# Antibody Fv variants against a Mesorhizobium DUF982 protein

The target was a DUF982 domain-containing protein from Mesorhizobium: MPLRWFNPPVYVKTDRPGFRLGISRIDTAAEELLKWSNRGPKWRLAAEACLTAMDGKMPTNDFRVLFEDAAEEEEMLLPD

The starting Fv, numbered sequentially along each chain (H: for heavy, L: for light, target residues unprefixed), was: VH: QVQLVQSGAEVKKPGASVKVSCKGSGYTFTFHILHWVRQAPGQRLEWIGEIFPLIRFAKYNQKFKGRVTLTVDISASTAYMELSSLRSEDTAVYYCARAMSFGPIDIWGQGTLVTVSS VL: DVVMTQSPLSLPVTPGEPASISCRSSQSLVLSEDDNALNWYLQKPGQSPQLLIYGGSSRYSGVPDRFSGSGSGTDFTLKISRVEAEDVGVYYCMQSLKGPPTFGQGTKVEIK

Backbone model:
């Protein structure tokens, strides 16, 4: 699978207090989306975009915006 | 045409394991979440879990935590559900089902009857 | 878990008669103004489920227009404008918004 990267990382919560996870790859972002329990409107936009961005039909930083919105919706988003 | 074909019926004793296969055809196997759902006699449909084949990532219903494992063989376009430590209440028809990518489940396999009896 | 409650659980009908099935969720399923995380399935006798309606009101490809879905939030309805013999089976609603996806109890539609 081709590596598709974005910058800067999107930082999200983990199950370990005091730790955060920096996400810079679309495949890692897809894994995080699938872990989350809420599949609301921002989640669905980011999920659809995963396939488009992996296929090279969306700029990776445009995907980053959608993923960040989904992380905020799930209350997982952390500051840089 | 999109099709999911499952392995045949199984009879198991309590404590054993079962592995059900689900072969997909007519679509890009790796781009669609594949769900597993079961229906025990007289009970609701119950979601077991899902797997995204492209990244081999599985998510499970907490009710089955530690007893179910979802895997894929991408080259064979085949998914597997293994359920261990079988109990009589695991007797059910087990379905694999494809999503419209990340959307609703739209295509179901024919179902696999698993009977657990002493 | 989100609880899905269907009514009625049994629905005998005469061919040509309309039918209406209710589904209520324990939590709101709204995704956007006209989109809800609520799907309807039909399981005909001896068959696996098939998708009828998704998003609360969107008809799946190949589904006859006598099937319609409506509702928003927590209350949803599936209507069949004129029931045909091939429409018999068990109808299920399903939510896919929060936690594990969950299904209603099913509504058995049969010819009386």

All structures and binding effects here are model predictions, and experiments might show something different.

Variant 1. H:A99P+L:S96D changed both CDR3 loops of the starting design. H:A99 had no consistent contact with the target, while L:S96 hydrogen-bonded to R44 through both its backbone and its side chain. The pair was predicted to weaken binding, so the start remained the current lead. The variant could not be placed reliably on the target, which left no new contacts to inspect. An aspartate beside an arginine is chemically reasonable, whereas proline restricts the backbone and may have distorted CDR-H3.

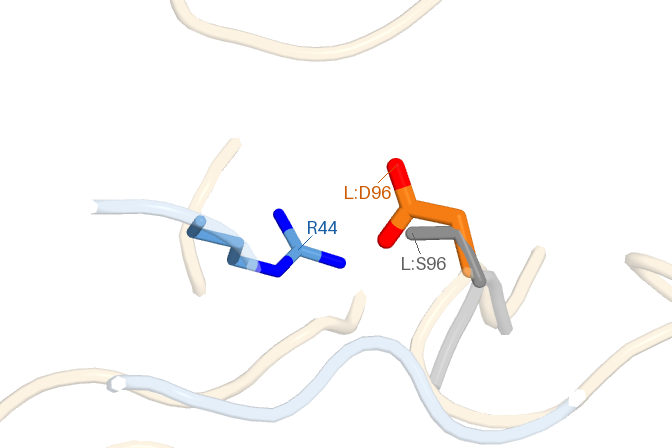
L:S96D beside target R44, overlaid on the earlier design's pose, with the old side chain in gray, the new one in orange and the target in blue. Dashes in these pictures mark polar contacts in a single prediction; the text follows the consensus of the predictions, so the two can differ.

Variant 2. H:P104A replaced a CDR-H3 proline that made no lasting contact with the target. This single replacement underperformed the current lead in silico and gave no dependable binding geometry. The proline's contribution was probably indirect: its ring may have helped shape the loop that presented H:F102 to the target.

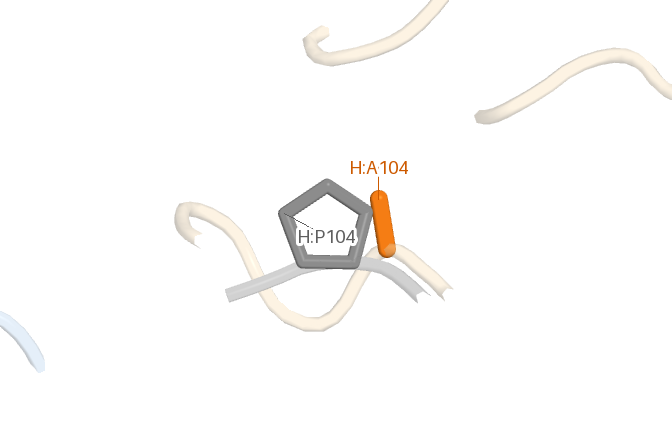
H:P104A on the earlier design's pose, with no target residue near enough to draw.

Variant 3. H:L54F+H:K59E altered two CDR-H2 residues. H:L54 rested against M1, and H:K59 hydrogen-bonded to the backbone of K35 and W36 while lying near the like charge of R39. The combination was predicted to be harmful, and its placement was uncertain. Glutamate should have relieved the repulsion from R39, but it cannot donate hydrogen bonds to backbone carbonyls as lysine does. That loss, or a poor fit of the larger ring against M1, could have been responsible.

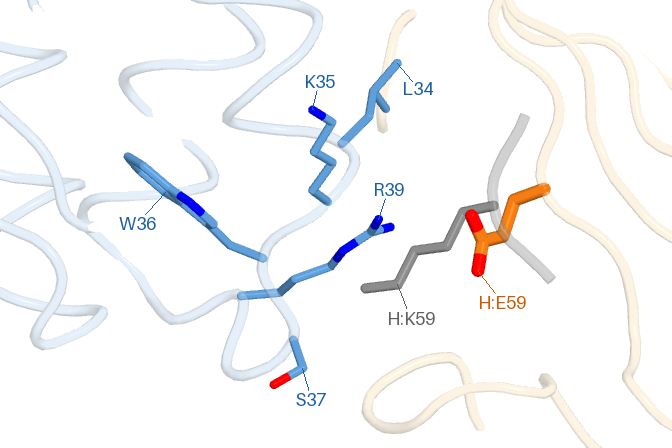
H:K59E with target L34, K35, W36, S37 and R39.

Variant 4. In H:F102W+L:L97D, the original CDR-H3 phenylalanine sat against a hydrophobic patch formed by the helical residues L34, W43, A47 and L51. L:L97, in CDR-L3, made a main-chain hydrogen bond with the backbone of R39. The variant underperformed in silico, with no well-defined complex. Tryptophan may have been too bulky for the patch, or aspartate may have disturbed CDR-L3, and the two effects could not be separated.

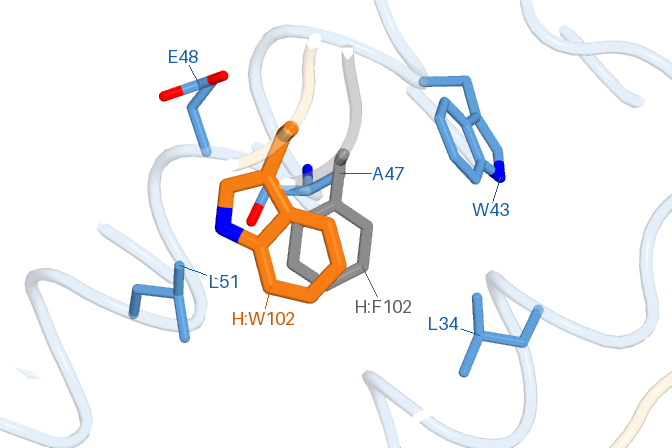
H:F102W on the earlier design's pose, among target L34, W43, A47, E48 and L51.

Variant 5. H:F31N+L:V30L changed the first CDR of each chain. H:F31 leaned on L51, whereas L:V30 had no regular partner on the target. Together the replacements were predicted to weaken binding. No trustworthy arrangement of the complex emerged, so contacts could not show whether the smaller, polar asparagine or the larger leucine was at fault.

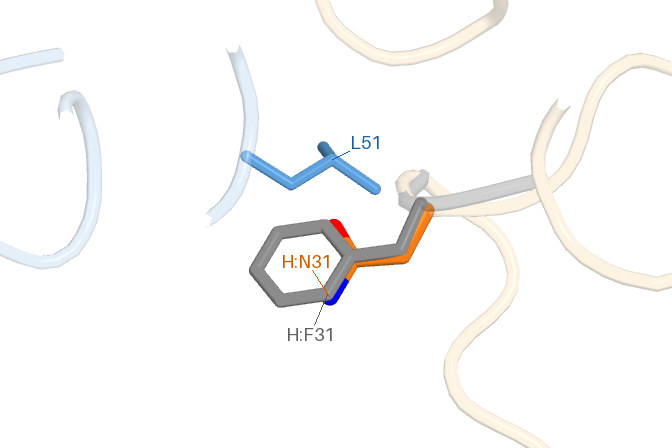
H:F31N next to target L51, superimposed on the earlier design's pose.

Variant 6. H:I33P+L:S96A replaced a CDR-H1 isoleucine that only grazed L34 and R39, along with the serine that hydrogen-bonded to R44. This pair was predicted to be harmful, and the binding mode was left unresolved. Alanine lacks the hydroxyl that serine offered R44, and proline removes a backbone NH and could have bent CDR-H1. Either was a plausible cost.

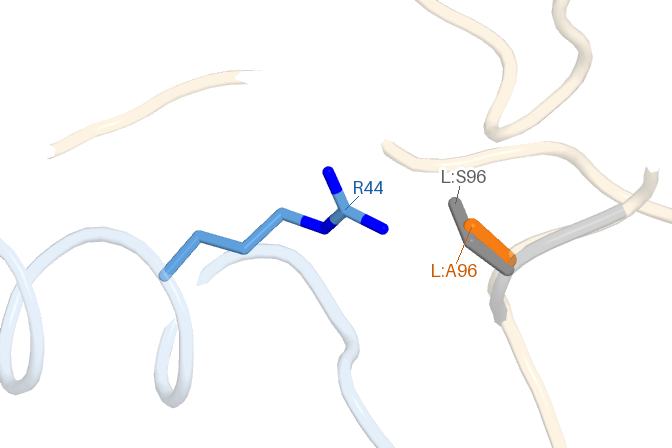
L:S96A and target R44, shown on the earlier design's pose.

Variant 7. H:I55K+H:K59V changed CDR-H2, where H:I55 lay against A30 and E31 and H:K59 reached the backbone of K35 and W36. The variant underperformed the current lead, still the starting design, in silico. Its orientation was too uncertain to assign contacts. Lysine might have paired with E31, but perhaps at the expense of isoleucine's compact packing, and a valine side chain could not have kept the hydrogen bonds of H:K59.

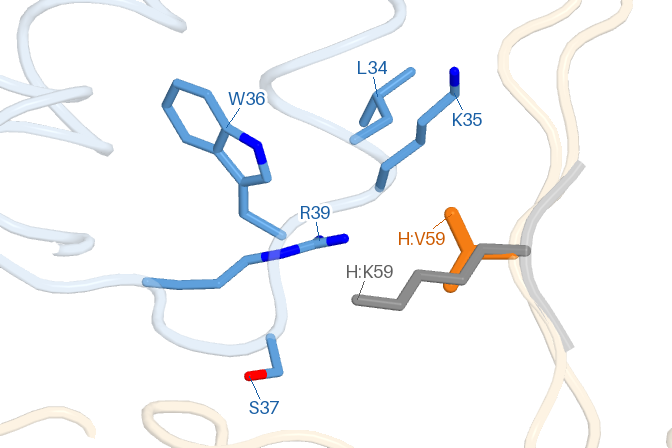
H:K59V on the earlier design's pose, near target L34, K35, W36, S37 and R39.

Variant 8. L:S96D alone replaced the CDR-L3 serine that held R44 by two kinds of hydrogen bond. It was predicted to strengthen binding greatly, and the variant became the current lead. L:D96 kept the backbone hydrogen bond and turned the side-chain interaction into a salt bridge with R44. A carboxylate complements the guanidinium group in both charge and geometry, which probably explained the gain. It also pointed to H:A99P as the liability in variant 1, where this same aspartate had been present.

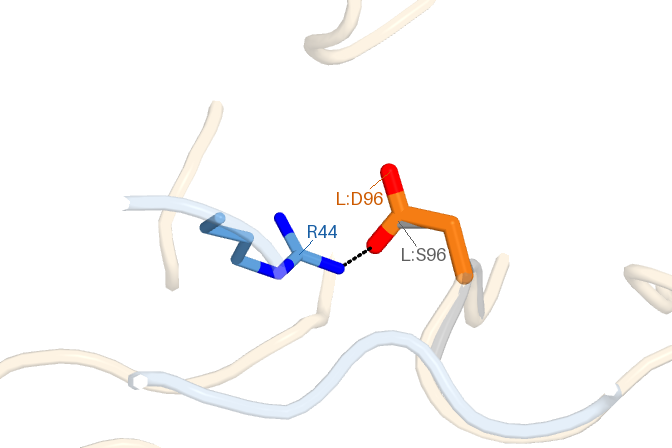
L:S96D with target R44.

Variant 9. H:F31D+L:Y60A was built on the new lead. H:F31 contacted L51, while L:Y60 in CDR-L2 did not consistently engage the target. The pair was predicted to be harmful and was not kept. H:D31 still touched L51, H:F52 gained contact with it, and H:F102 added packing and a backbone hydrogen bond to E48, so the contacts did not explain the result. A charge beside leucine, or lost structural support from the tyrosine, may have outweighed those additions.

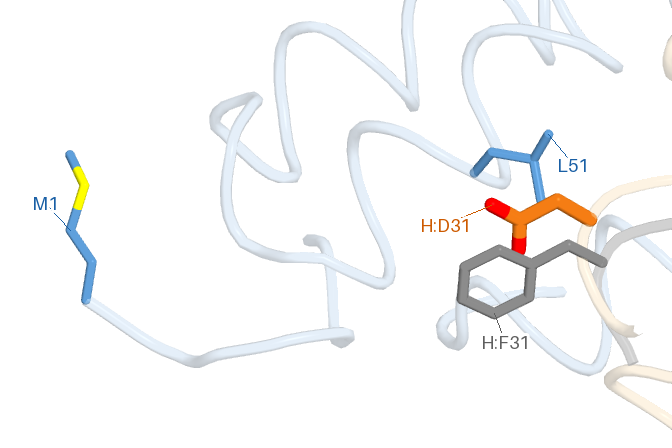
H:F31D near target M1 and L51.

Variant 10. H:F31N+L:S32T replaced the same phenylalanine over L51, together with a CDR-L1 serine that had no stable target contact. The variant outperformed the current lead in silico, and both replacements were carried forward. H:N31 maintained the packing against L51, and L:T32 just brushed P41. A neutral amide may have suited this spot better than aspartate, or threonine's added methyl may have helped. Neither could be credited alone, especially as H:F31N had been part of unfavorable variant 5, with another partner and without L:D96.

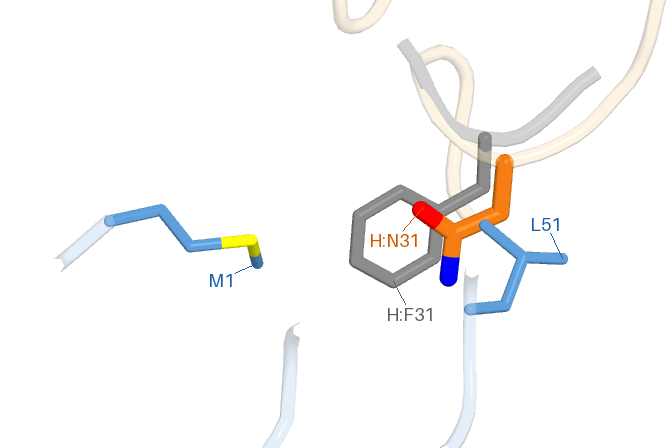
H:F31N with target M1 and L51.

Variant 11. H:F52Y+L:L31Q added polar groups at two hydrophobic contacts. H:F52 in CDR-H2 spanned L34 and L51, and L:L31 in CDR-L1 lay along G40, P41 and R44. The pair was predicted to weaken binding severely, and no reliable complex was obtained. The tyrosine hydroxyl may have lacked room or a partner between the leucines, while glutamine may have covered the surface around P41 less well.

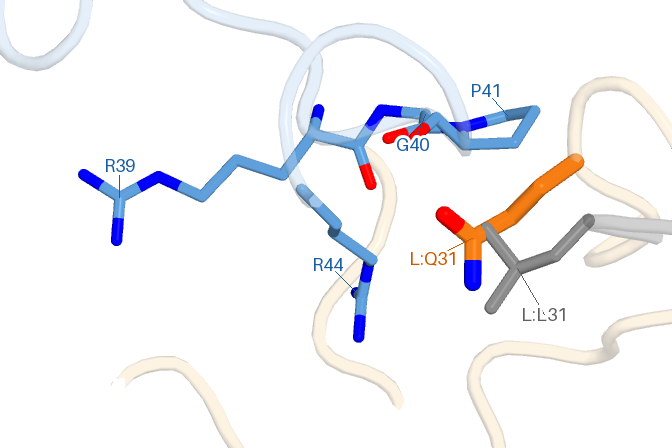
L:L31Q overlaid on the earlier design's pose, with target R39, G40, P41 and R44.

Variant 12. H:I33L+L:G99I replaced the isoleucine that skimmed L34 and R39 and a CDR-L3 glycine whose backbone hydrogen-bonded to that of S37. The combination was predicted to be helpful and became the current lead. L:I99 preserved that bond and added packing against S37 and R39, while H:L33 remained a marginal contact. Elsewhere, H:S101 gained a hydrogen bond to E48, and H:K59 lost its bonds to the L34 and W36 backbone along with its closeness to the charge of R39. Covering the target loop with a side chain where glycine had none was a likely benefit, although L:G99I was not tested alone.

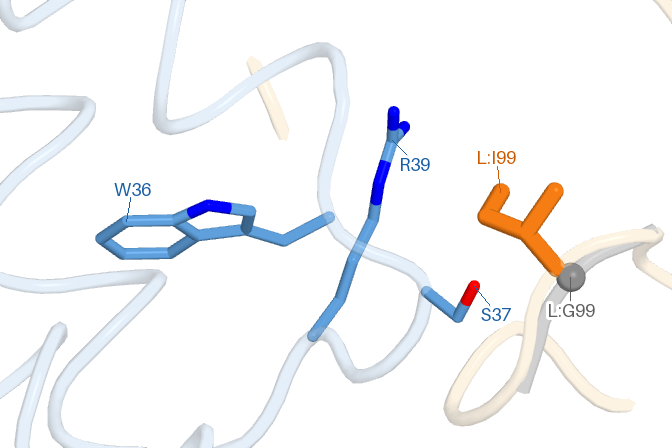
L:G99I beside target W36, S37 and R39.

Variant 13. H:A99D+L:T32S put a charge at a CDR-H3 position with no persistent target contact and reverted the threonine that brushed P41. The variant was predicted to be harmless but no better, so the lead was retained. Neither new residue engaged the target steadily. H:L33 settled against L34, while H:S101 and H:F102 lost their contacts with E48. Unless these changes offset one another, neither the E48 contacts nor the threonine methyl contributed much.

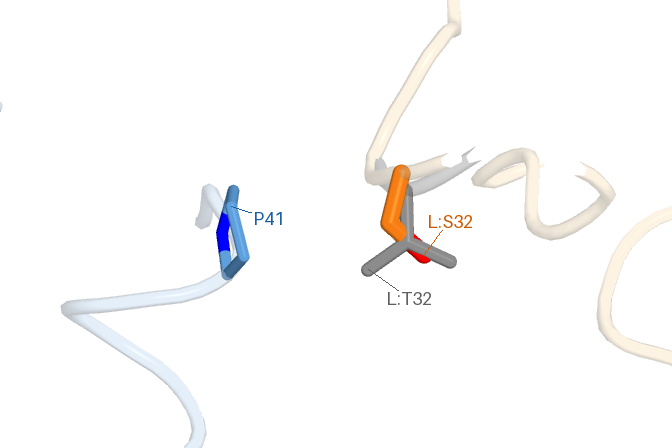
L:T32S near target P41.

Variant 14. In H:F57M+L:L31S, the original CDR-H2 ring lay across E31, L34 and K35, and the CDR-L1 leucine covered G40 and R44. The variant underperformed the current lead in silico. H:M57 reached the same residues as before, but L:S31 made only glancing contact with G40 and P41. L:T32 now packed against P41, and H:F102 lost its backbone hydrogen bond to E48. Loss of the leucine's packing was a likely cost, consistent with variant 11, though flexible methionine may also have been a poor substitute for a flat ring.

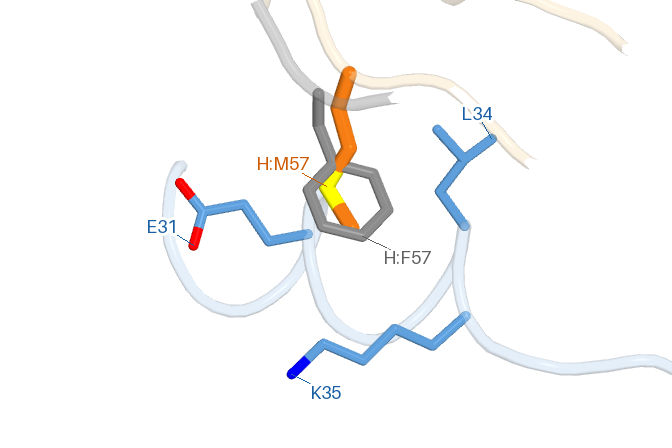
H:F57M against target E31, L34 and K35.

Variant 15. L:D35T removed a negative charge from CDR-L1, at a position without a regular target contact. Predicted binding was essentially unchanged, and the replacement was not adopted. Threonine found no partner either, suggesting that this charge mattered little to recognition, unlike the one placed directly against R44.

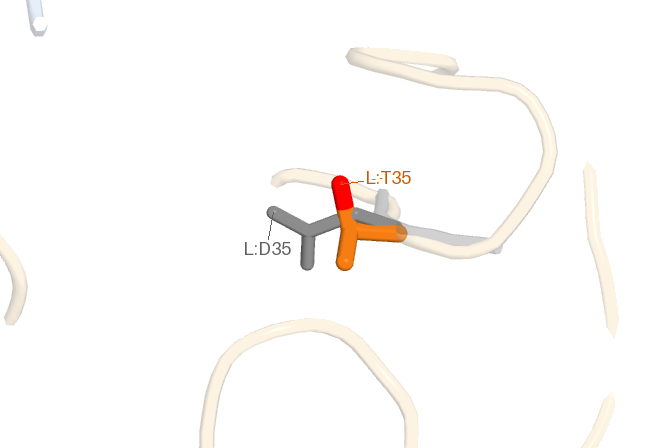
L:D35T, with no target residue close enough to be shown.

Variant 16. H:F52L exchanged the ring that bridged L34 and L51 for a smaller aliphatic side chain. It was predicted to be harmless, performing about level with the current lead, which kept its phenylalanine. H:L52 held on to L34 but no longer packed against L51. Hydrophobic contact with L34 therefore seemed sufficient here, without any need for aromaticity.

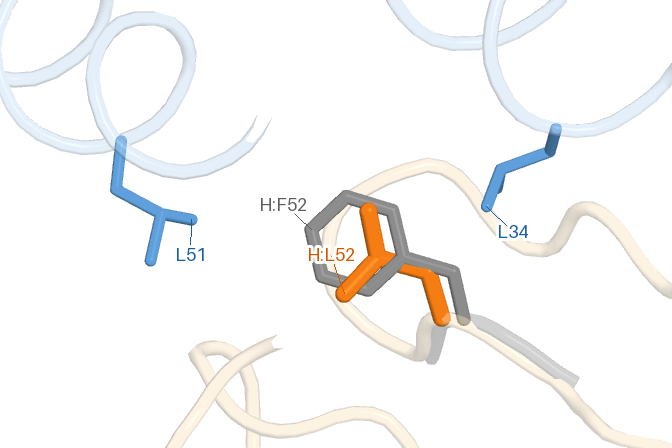
H:F52L with target L34 and L51.

Variant 17. L:L97Q changed the CDR-L3 residue whose backbone paired with that of R39. The effect was neutral in silico, and the lead stayed as it was. Glutamine made the same main-chain hydrogen bond, which probably explained the tolerance: such a contact depends more on loop conformation than on side-chain identity.

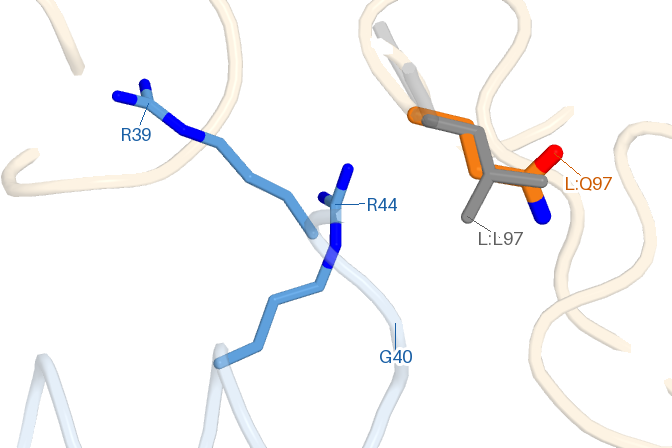
L:L97Q alongside target R39, G40 and R44.

Variant 18. H:N31Y+H:F52I replaced two residues that rested on L51, with H:F52 also contacting L34. The pair was predicted to be very harmful. H:Y31 hydrogen-bonded to D55 and H:I52 lay against A30 and L34, so neither still covered L51. H:L33 and H:K59 gained packing against L34, but H:I55 lost A30, H:S101 lost E48 and H:F102 lost W43. The bulky tyrosine, the β-branched isoleucine or both may have shifted the heavy chain across the hydrophobic patch. Losing the ring at H:52 was unlikely to be the whole explanation, since leucine had been tolerated.

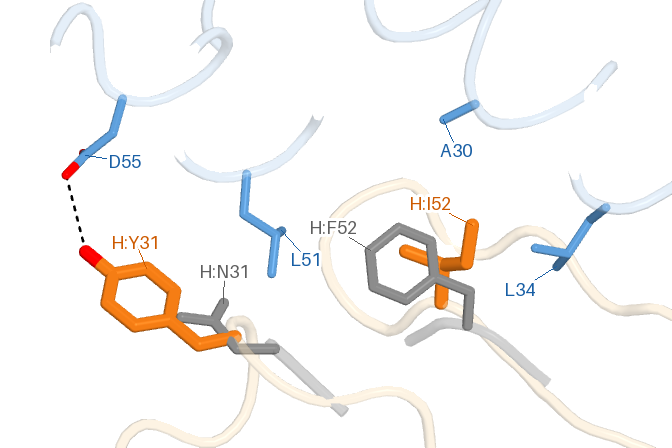
H:N31Y+H:F52I with target A30, L34, L51 and D55.

The best design overall was variant 12, which carried H:F31N+H:I33L+L:S32T+L:S96D+L:G99I and far outperformed the start in silico, with a confidently modelled interface: VH: QVQLVQSGAEVKKPGASVKVSCKGSGYTFTNHLLHWVRQAPGQRLEWIGEIFPLIRFAKYNQKFKGRVTLTVDISASTAYMELSSLRSEDTAVYYCARAMSFGPIDIWGQGTLVTVSS VL: DVVMTQSPLSLPVTPGEPASISCRSSQSLVLTEDDNALNWYLQKPGQSPQLLIYGGSSRYSGVPDRFSGSGSGTDFTLKISRVEAEDVGVYYCMQDLKIPPTFGQGTKVEIK

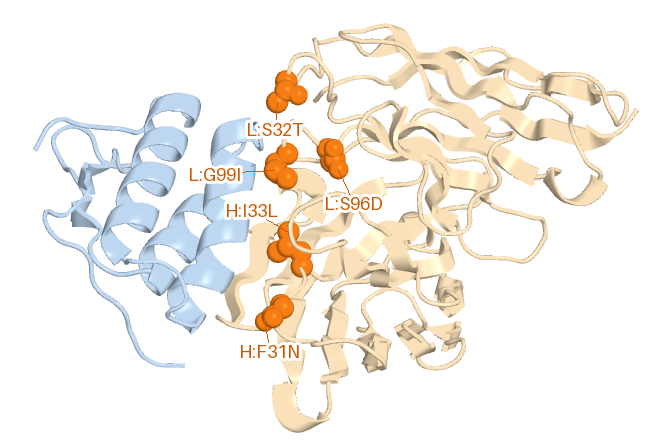
The whole final complex, with the target in pale blue, the binder in pale orange and the side chains that differ from the start as orange spheres.

Against this target, the predictions favored acidic side chains placed directly at its interface arginines. Aspartate at L:96, paired with R44, was the one replacement shown to give a large predicted gain by itself. H:E50 formed a corresponding salt bridge with R39, although it was never varied. CDR-L3 also held the S37–R39 loop through the backbones of L:L97 and L:I99, with L:K98 contacting N38. L:97 accepted leucine or glutamine, and isoleucine at L:99 added packing as part of a favorable pair.

On the target's helices, the predictions favored hydrophobic side chains of suitable shape: phenylalanine at H:102 against W43, A47 and L51, phenylalanine or leucine at H:52 against L34, and leucine at L:31 against R44 and nearby G40. The best design also retained H:L54 against M1 and M54, and H:I55 and H:F57 along A30–K35. Its polar residues included a neutral asparagine at H:31 beside L51 and a lysine at H:59 bonded to the K35 backbone.

The predictions disfavored removing H:P104 and introducing proline at H:99. On the weaker evidence of paired replacements, they also argued against proline at H:33, polar residues at L:31, tryptophan at H:102, tyrosine or isoleucine at H:52, aspartate or tyrosine at H:31, and giving up H:K59.